# Antibody replacements at the surface of Immunity protein 74

The target is Immunity protein 74 from Bacteroidota: MKITGTRSYILVEFDYRTIKIAGELTTTPAFYAYINSIKNWEPPYENMEVTNKEIEEIIKKVTEYNNPAFPIYFE

The starting antibody Fv, numbered sequentially along each chain: VH: EVQLQQSGAELVKPGASVKISCKASGYTYSAYEMNWVKQSRGKSLEWIGYISPDGDEINYNQRFKGKATLTVDKSSSTAYIQLNSLTSEDSAVYYCARTGFLLQLSMAYWGQGTSVTVSS VL: DIVMTQTTSSLSASLGDRVTISCRASQDISKLLNWYQQKPDGTVKLLLYYASYLNSGVPSRFSGSGSGTDYSLTISNLEPEDIATYYCQQDYSDPLTFGGGTKLEIK

Predicted starting complex, target first:
């Protein structure tokens, strides 16, 4: 699994698909990812919705990936 | 391995424009900010601004608004800086620098620099 | 803008020495401070981020410390390849700003 990001979003590779998750980088520092921004997969799979089960799995895997110095929290 | 390859040195006249390229390689898909940094001879580093990989987010140091324009070509993984209305004060080495690992704003990968000389 | 001050512009030391380079921010930057090495040929490398975390591949003889406004970079056991200029840089707020640099020479 690969996670990349900017100050305003992260891209999470989840199997063969990628999800863009909006959020906010703070000076604590931390990234606060918005769960309600998790809607559809990135192209070419944009016609597929991310299911509630998939959201739970994404949160779990991103949390396991976390760097304690630069944590990602979901809100 | 991540590499940032910049275009070659430029010798230009006052009033001209120049466009410097920064080609990124060594990764297939990523969402990392690209920064541009200026260094005049014998002086410190100045941050010019950053651009997101899709080109939708750009932020300039106020000192460079109107002087610099940041763009990207997503299909070639190439970032650009255009410098307008060049004067001798624009003579410097210009670096592209990508942010590092996830959520770090530190500039972990640097291009080799492009020297711009504005001759009067 | 946050002003980053490196009061020592040049520093001479001997091989094997331990040196400390200081950096002061004009306000609290919450350890959002990075250190860069620029070699004489212009090559720039990230040494440390978040005040004290080593970037991948950086030798452990480099270390960083500080909080609030006062930060430092320490280089132990100086080697010939450490001839460079060292810059601090804050990433607490835009515009990102660098210190004036400290040139390290080995006598």
């Amino acid at each position: 699994m690969k996670i990349t990001g900017t100050r305003s979003y992260i891209l999470v590779e989840f199997d063969y698909r990628t999800i863009k998750i909006a959020g906010e980088l703070t000076t604590t520092p931390a990234f606060y990812a918005y769960i309600n921004s998790i809607k559809n997969w990135e192209p070419p799979y944009e016609n597929m919705e991310v299911t509630n089960k998939e959201i739970e799995e994404i949160i779990k895997k991103v949390t396991e990936y976390n760097n304690p110095a630069f944590p990602i929290y979901f809100e | 391995e991540v590499q940032l390859q910049q275009s070659g040195a430029e010798l230009v006249k006052p009033g001209a424009s120049v466009k410097i390229s920064c080609k990124a390689s060594g990764y297939t898909y990523s969402a990392y900010e690209m920064n541009w940094v200026k260094q005049s001879r014998g002086k410190s580093l100045e941050w010019i601004g950053y651009i997101s990989p899709d080109g939708d987010e750009i932020n300039y140091n106020q000192r460079f608004k109107g002087k610099a324009t940041l763009t990207v070509d997503k299909s070639s993984s190439t970032a650009y800086i255009q410098l307008n209305s060049l004067t001798s004060e624009d003579s410097a080495v210009y670096y592209c620098a990508r942010t590092g690992f996830l959520l770090q704003l530190s500039m972990a990968y640097w291009g080799q620099g492009t020297s711009v000389t504005v001759s009067s | 803008d946050i002003v980053m001050t490196q009061t020592t512009s040049s520093l001479s030391a001997s091989l094997g020495d331990r040196v400390t380079i200081s950096c002061r921010a004009s306000q609290d930057i919450s350890k959002l401070l990075n250190w860069y090495q620029q070699k004489p040929d212009g090559t720039v490398k990230l040494l440390l981020y978040y005040a004290s975390y080593l970037n991948s591949g950086v030798p452990s003889r480099f270390s960083g410390s500080g909080s609030g406004t006062d930060y430092s970079l320490t280089i132990s056991n100086l080697e010939p390849e450490d001839i460079a200029t060292y810059y601090c840089q804050q990433d607490y707020s835009d515009p990102l700003t660098f210190g004036g640099g400290t040139k390290l020479e080995i006598k």

All complexes here are computer models, and the binding outcomes drawn from them are predictions rather than measurements.

## CDR-H1 and CDR-L1

Heavy-chain A31 lies against target T4, G5, Y9 and L11, and its backbone hydrogen-bonds to T4 and G5. What does the replacement A31I do?

Result: It is predicted to diminish binding sharply, and the model cannot place the mutant reliably. A branched side chain probably does not fit where the backbones meet so closely. The starting design remains the template, the best so far, on which each mutant is built and judged.

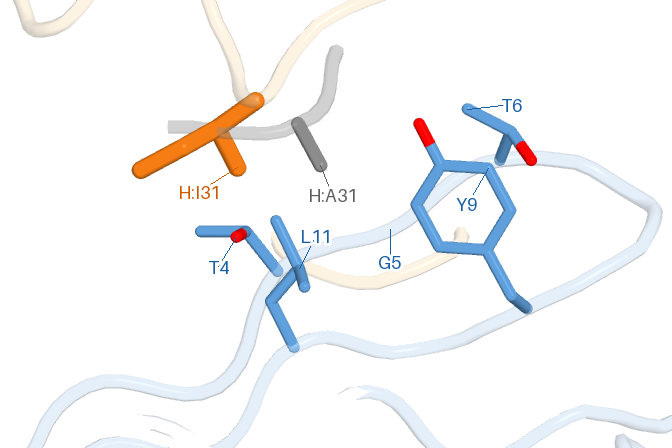
Heavy-chain A31I beside target T4, G5, Y9 and L11, with the old side chain gray, the new one orange and target residues blue. These views use one predicted model apiece and draw its polar contacts as dashes; a bond that most other predictions lack is treated as absent in the text.

Light-chain S30 only grazes target T27. How does S30N fare?

Result: The mutant is more likely to bind, by the model, and becomes the template. N30 hydrogen-bonds to the backbone of target T27 and T28, which its amide apparently reaches better than the shorter serine.

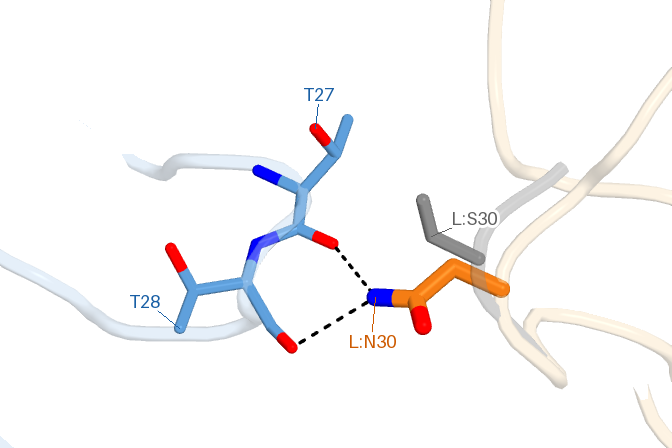
Light-chain S30N with target T27 and T28.

With light-chain N30 bonded to that target loop, what happens with N30Y?

Result: This mutant underperforms badly in silico. Tyrosine makes no lasting contact, which suggests that its long, rigid ring cannot reproduce the amide's hydrogen bonds. N30 stays.

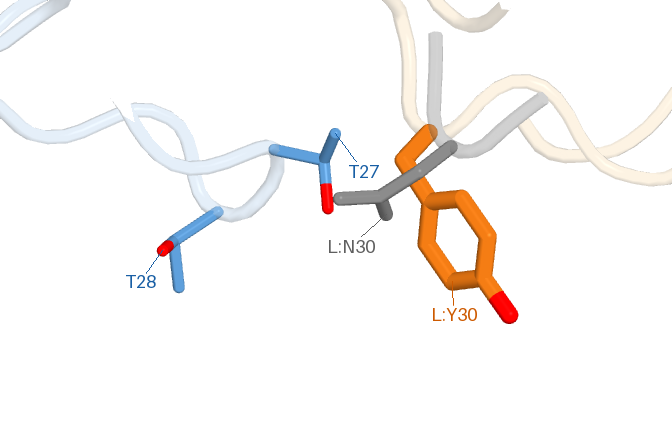
Light-chain N30Y with target T27 and T28.

## Around target R7, A69 and Y65

Heavy-chain Y50 rests against target R7. What is the effect of Y50H?

Result: It is predicted to diminish binding. Histidine still touches R7 and adds a hydrogen bond, but its smaller ring is probably a poorer partner for the arginine's flat, charged end.

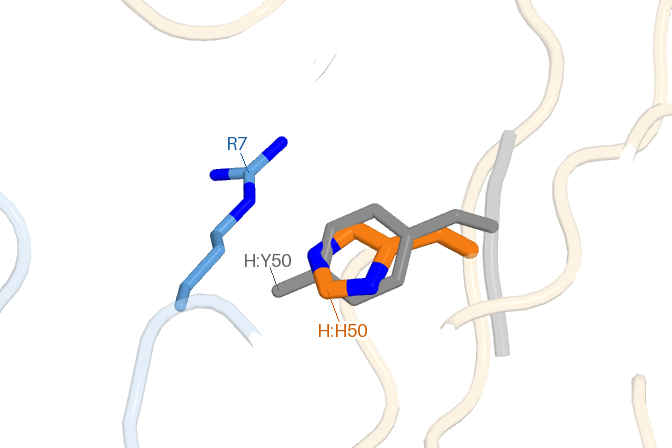
Heavy-chain Y50H with target R7.

Light-chain Y53 touches target A69. Does Y53W change anything?

Result: The mutant performs about like the template in silico and is not kept. Tryptophan also touches only A69, so its extra surface seems to go unused.

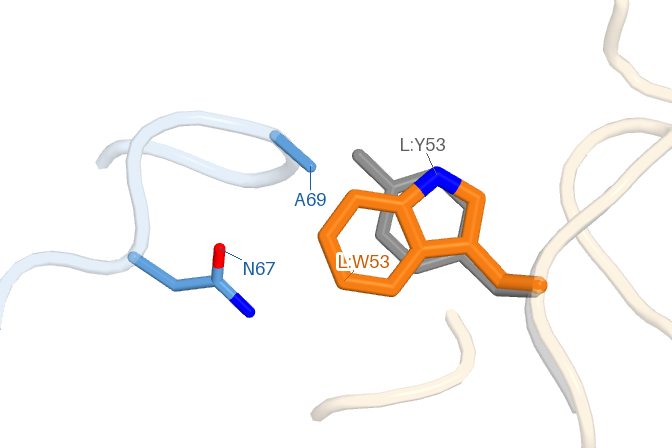
Light-chain Y53W with target N67 and A69.

Heavy-chain L102 contacts target I3, T4, Y65 and I72. What follows from L102D?

Result: Predicted binding is little changed, and leucine stays. Aspartate hydrogen-bonds to target Y65 and, through its backbone, to N67, while heavy-chain F101 picks up target T4. These gains may offset the lost hydrophobic packing.

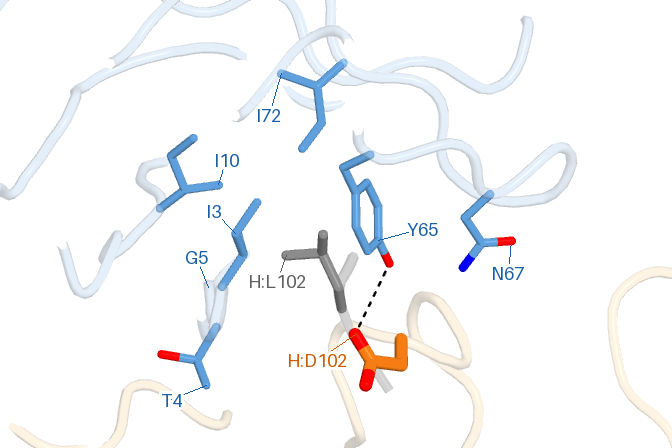
Heavy-chain L102D with target I3, T4, Y65, N67 and I72.

Heavy-chain Y50 still lies against target R7. How does Y50K compare?

Result: By the model, this mutant is far less likely to bind. Lysine puts a positive charge beside R7, and repulsion probably adds to the cost of losing the ring. Heavy-chain E33 loses its packing on R7 and its hydrogen bond to that residue's backbone, and heavy-chain D54 loses a salt bridge to target K20. Y50 is retained.

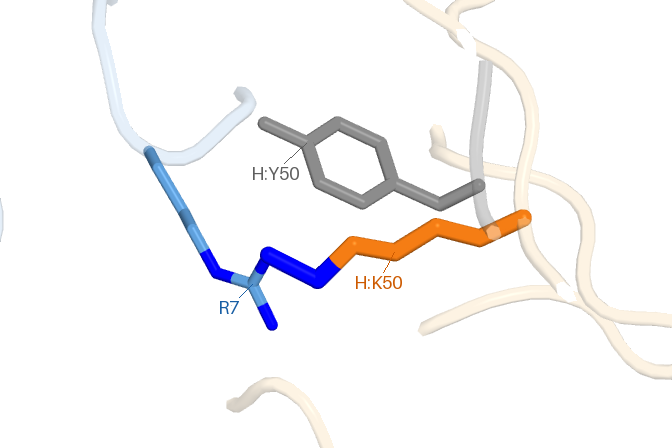
Heavy-chain Y50K with target R7.

## The heavy-chain loops along the target's strands

Heavy-chain Y32 leans on target T4. What does Y32R bring?

Result: The mutant underperforms in silico. Arginine keeps the T4 contact, and heavy-chain P53 gains one with target T6, but heavy-chain L102 leaves target I3. The ring may help hold the neighboring loops in place.

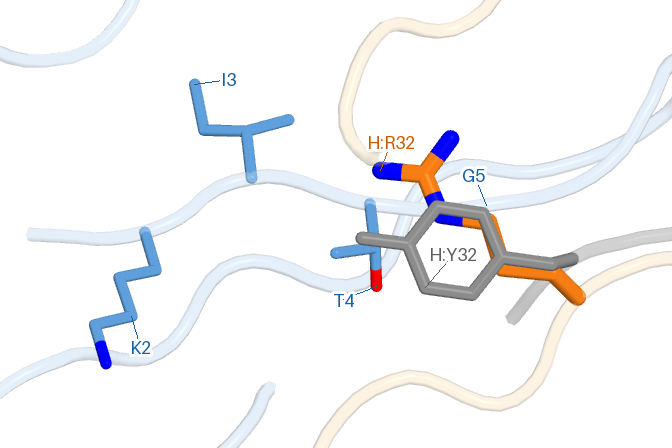
Heavy-chain Y32R with target K2, I3, T4 and G5.

Heavy-chain P53 just brushes target T6 and Y9. What comes of P53N?

Result: It is predicted to boost binding and joins the template. N53 has no stable target contact itself, but heavy-chain D54 and E57 gain hydrogen bonds to target Y9 and T6, respectively, and heavy-chain Y27 reaches target K2. Some contacts go, including the salt bridge from D54 to target K20. Removing proline's constraint may let CDR-H2 settle more favorably.

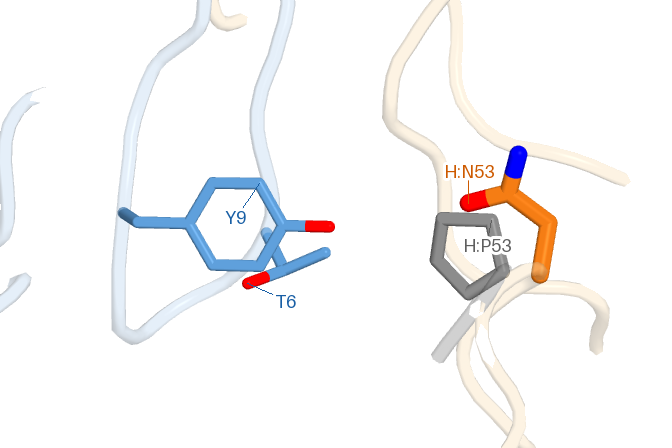
Heavy-chain P53N with target T6 and Y9.

Heavy-chain L102 now packs against target I3 and shares a backbone hydrogen bond with it. What about L102T?

Result: The mutant is about as likely to bind as the template, by the model, and is set aside. Threonine keeps the backbone bond without the packing, and heavy-chain Q104 regains contact with target F70. As with aspartate, leucine's side chain appears dispensable.

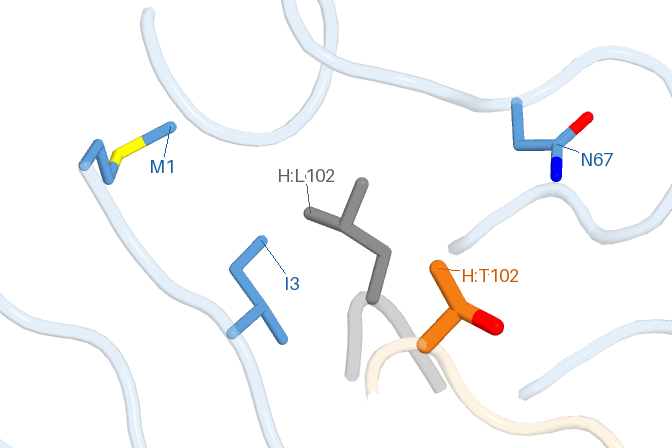
Heavy-chain L102T with target M1, I3 and N67.

Heavy-chain G100 has no persistent contact with the target. How does G100S perform?

Result: It outperforms the template in silico and is carried forward. Serine also stays clear of the target, but heavy-chain F101 gains contacts with target I3, G5 and I10. Heavy-chain L103 gives up G5 and I10, and L102 loses its backbone bond to I3. Serine, less flexible than glycine, may favor a CDR-H3 shape that seats F101 in this hydrophobic patch.

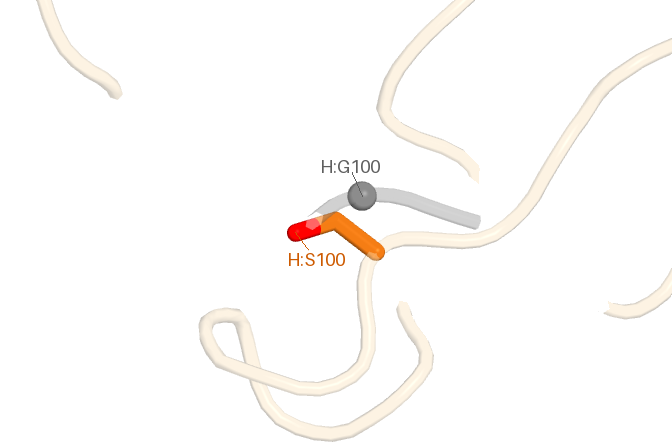
Heavy-chain G100S, with no target residue near enough to draw.

Heavy-chain Y29 touches target L11, T18 and E42, and hydrogen-bonds to E42. What does Y29F do?

Result: The mutant is less likely to bind, by the model. Phenylalanine only skims L11, and heavy-chain L102 loses target I3. The hydroxyl's bond to E42 probably anchors the ring, and Y29 stays.

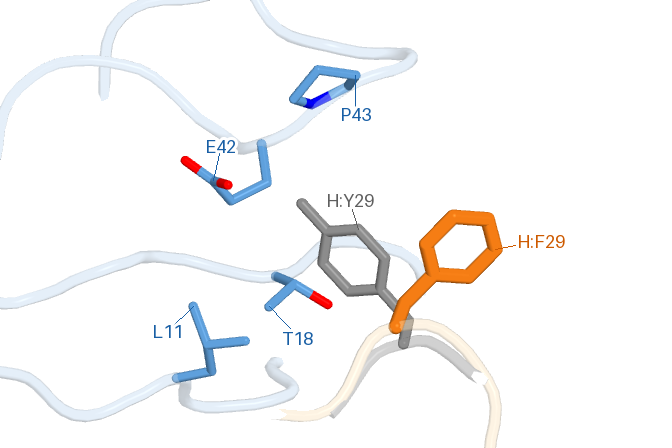
Heavy-chain Y29F with target L11, T18, E42 and P43.

## Around target K2, I3 and P29

Heavy-chain F101 sits among target I3, T4, G5, I10, F31, F70 and I72. What is the outcome of F101N?

Result: It is predicted to diminish binding. Asparagine keeps only T4, although other antibody residues pick up target I72 and F70. A small polar amide seems ill suited to this largely hydrophobic pocket.

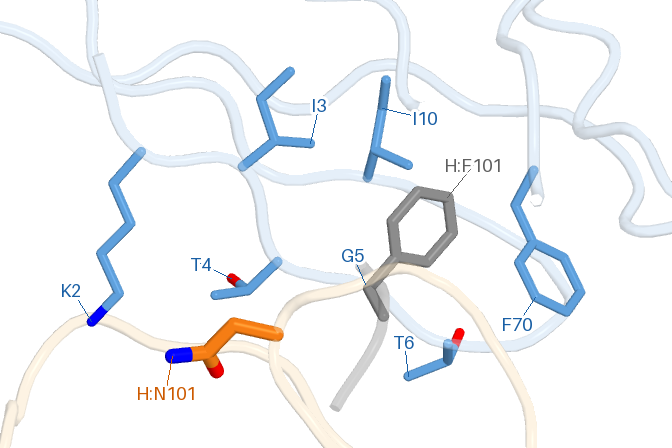
Heavy-chain F101N with target I3, T4, G5, I10 and F70.

Heavy-chain Y27 packs against target K2 and hydrogen-bonds to target E13. How does Y27N fare?

Result: The mutant roughly matches the template in silico and is not adopted. Asparagine holds neither contact, and heavy-chain Y29 slips off target L11, so these interactions appear to add little.

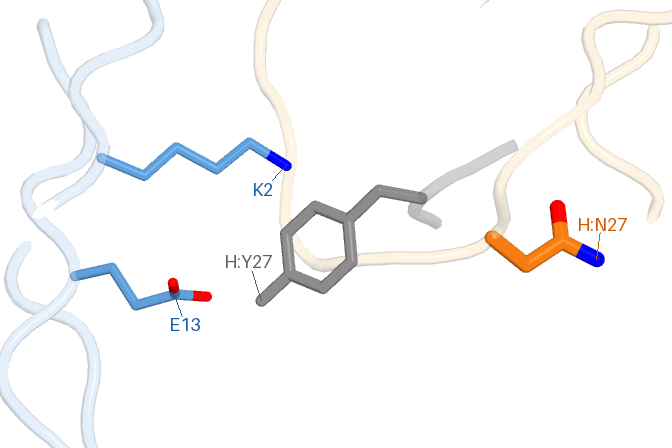
Heavy-chain Y27N with target K2 and E13.

Heavy-chain F101 still occupies the pocket around target I3, I10 and F31. What happens with F101M?

Result: This mutant underperforms in silico. Methionine touches only target K2 and T4, while heavy-chain Y27 and Y29 also lose contacts. Taken with F101N, this suggests that the pocket needs the ring's size and shape as well as its hydrophobicity.

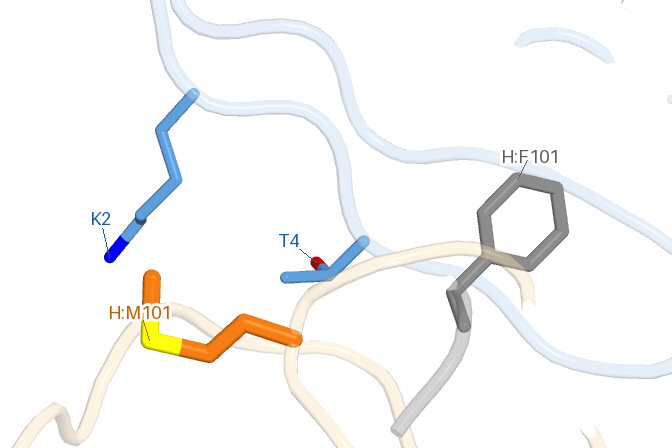
Heavy-chain F101M with target K2 and T4, the old binder overlaid on the new pose.

Light-chain Y50 lies against target P29 and A69. What is the effect of Y50F?

Result: Predicted binding is essentially unchanged, and the template stands. Phenylalanine keeps both contacts, so the hydroxyl seems unnecessary here. Heavy-chain Y27 also loses target K2 and E13, a distant change with no clear explanation.

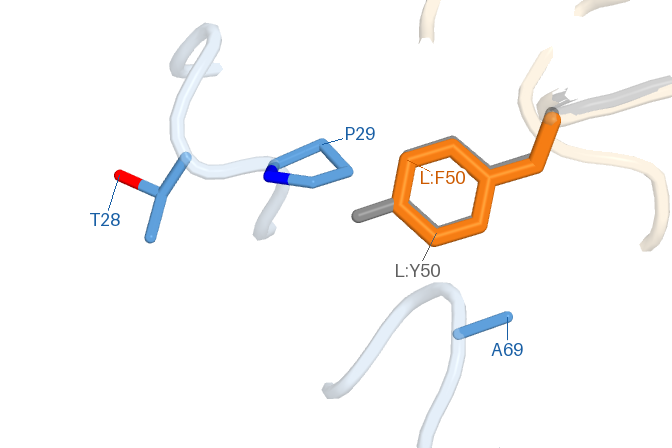
Light-chain Y50F with target T28, P29 and A69.

## The whole interface

The best design carries light-chain S30N and heavy-chain P53N and G100S. It is far more likely to bind than the starting antibody, by the model, and its interface is predicted with confidence.

Its sequence is: VH: EVQLQQSGAELVKPGASVKISCKASGYTYSAYEMNWVKQSRGKSLEWIGYISNDGDEINYNQRFKGKATLTVDKSSSTAYIQLNSLTSEDSAVYYCARTSFLLQLSMAYWGQGTSVTVSS VL: DIVMTQTTSSLSASLGDRVTISCRASQDINKLLNWYQQKPDGTVKLLLYYASYLNSGVPSRFSGSGSGTDYSLTISNLEPEDIATYYCQQDYSDPLTFGGGTKLEIK

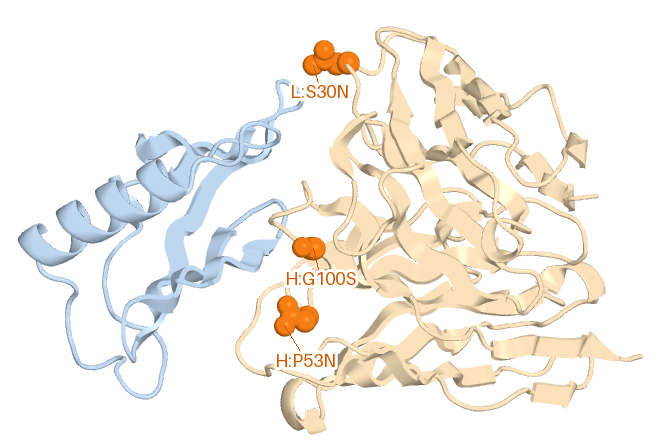
The final complex, with the target pale blue, the binder pale orange and the side chains that differ from the start as orange spheres.

The predictions favor a small residue at heavy-chain 31, where the backbone bonds to target T4 and G5, and phenylalanine at heavy-chain 101, in the pocket lined by target I3, I10, F31, F70 and I72. Target R7 is best met by tyrosine at heavy-chain 50, alongside salt bridges from heavy-chain E33 and light-chain D94, neither of which was varied. Heavy-chain Y29 and light-chain N30 supply favored hydrogen bonds, to target E42 and the T27–T28 backbone respectively. Heavy-chain N53 and S100 seem to help indirectly through loop shape, as may Y32.

Heavy-chain 27 and 102 and light-chain 50 and 53 tolerate the replacements tried, without predicted gain. The models argue most strongly against bulk at heavy-chain 31 or light-chain 30 and positive charge beside target R7, and also against giving up the ring at heavy-chain 32 or 101 or the hydroxyl at heavy-chain 29.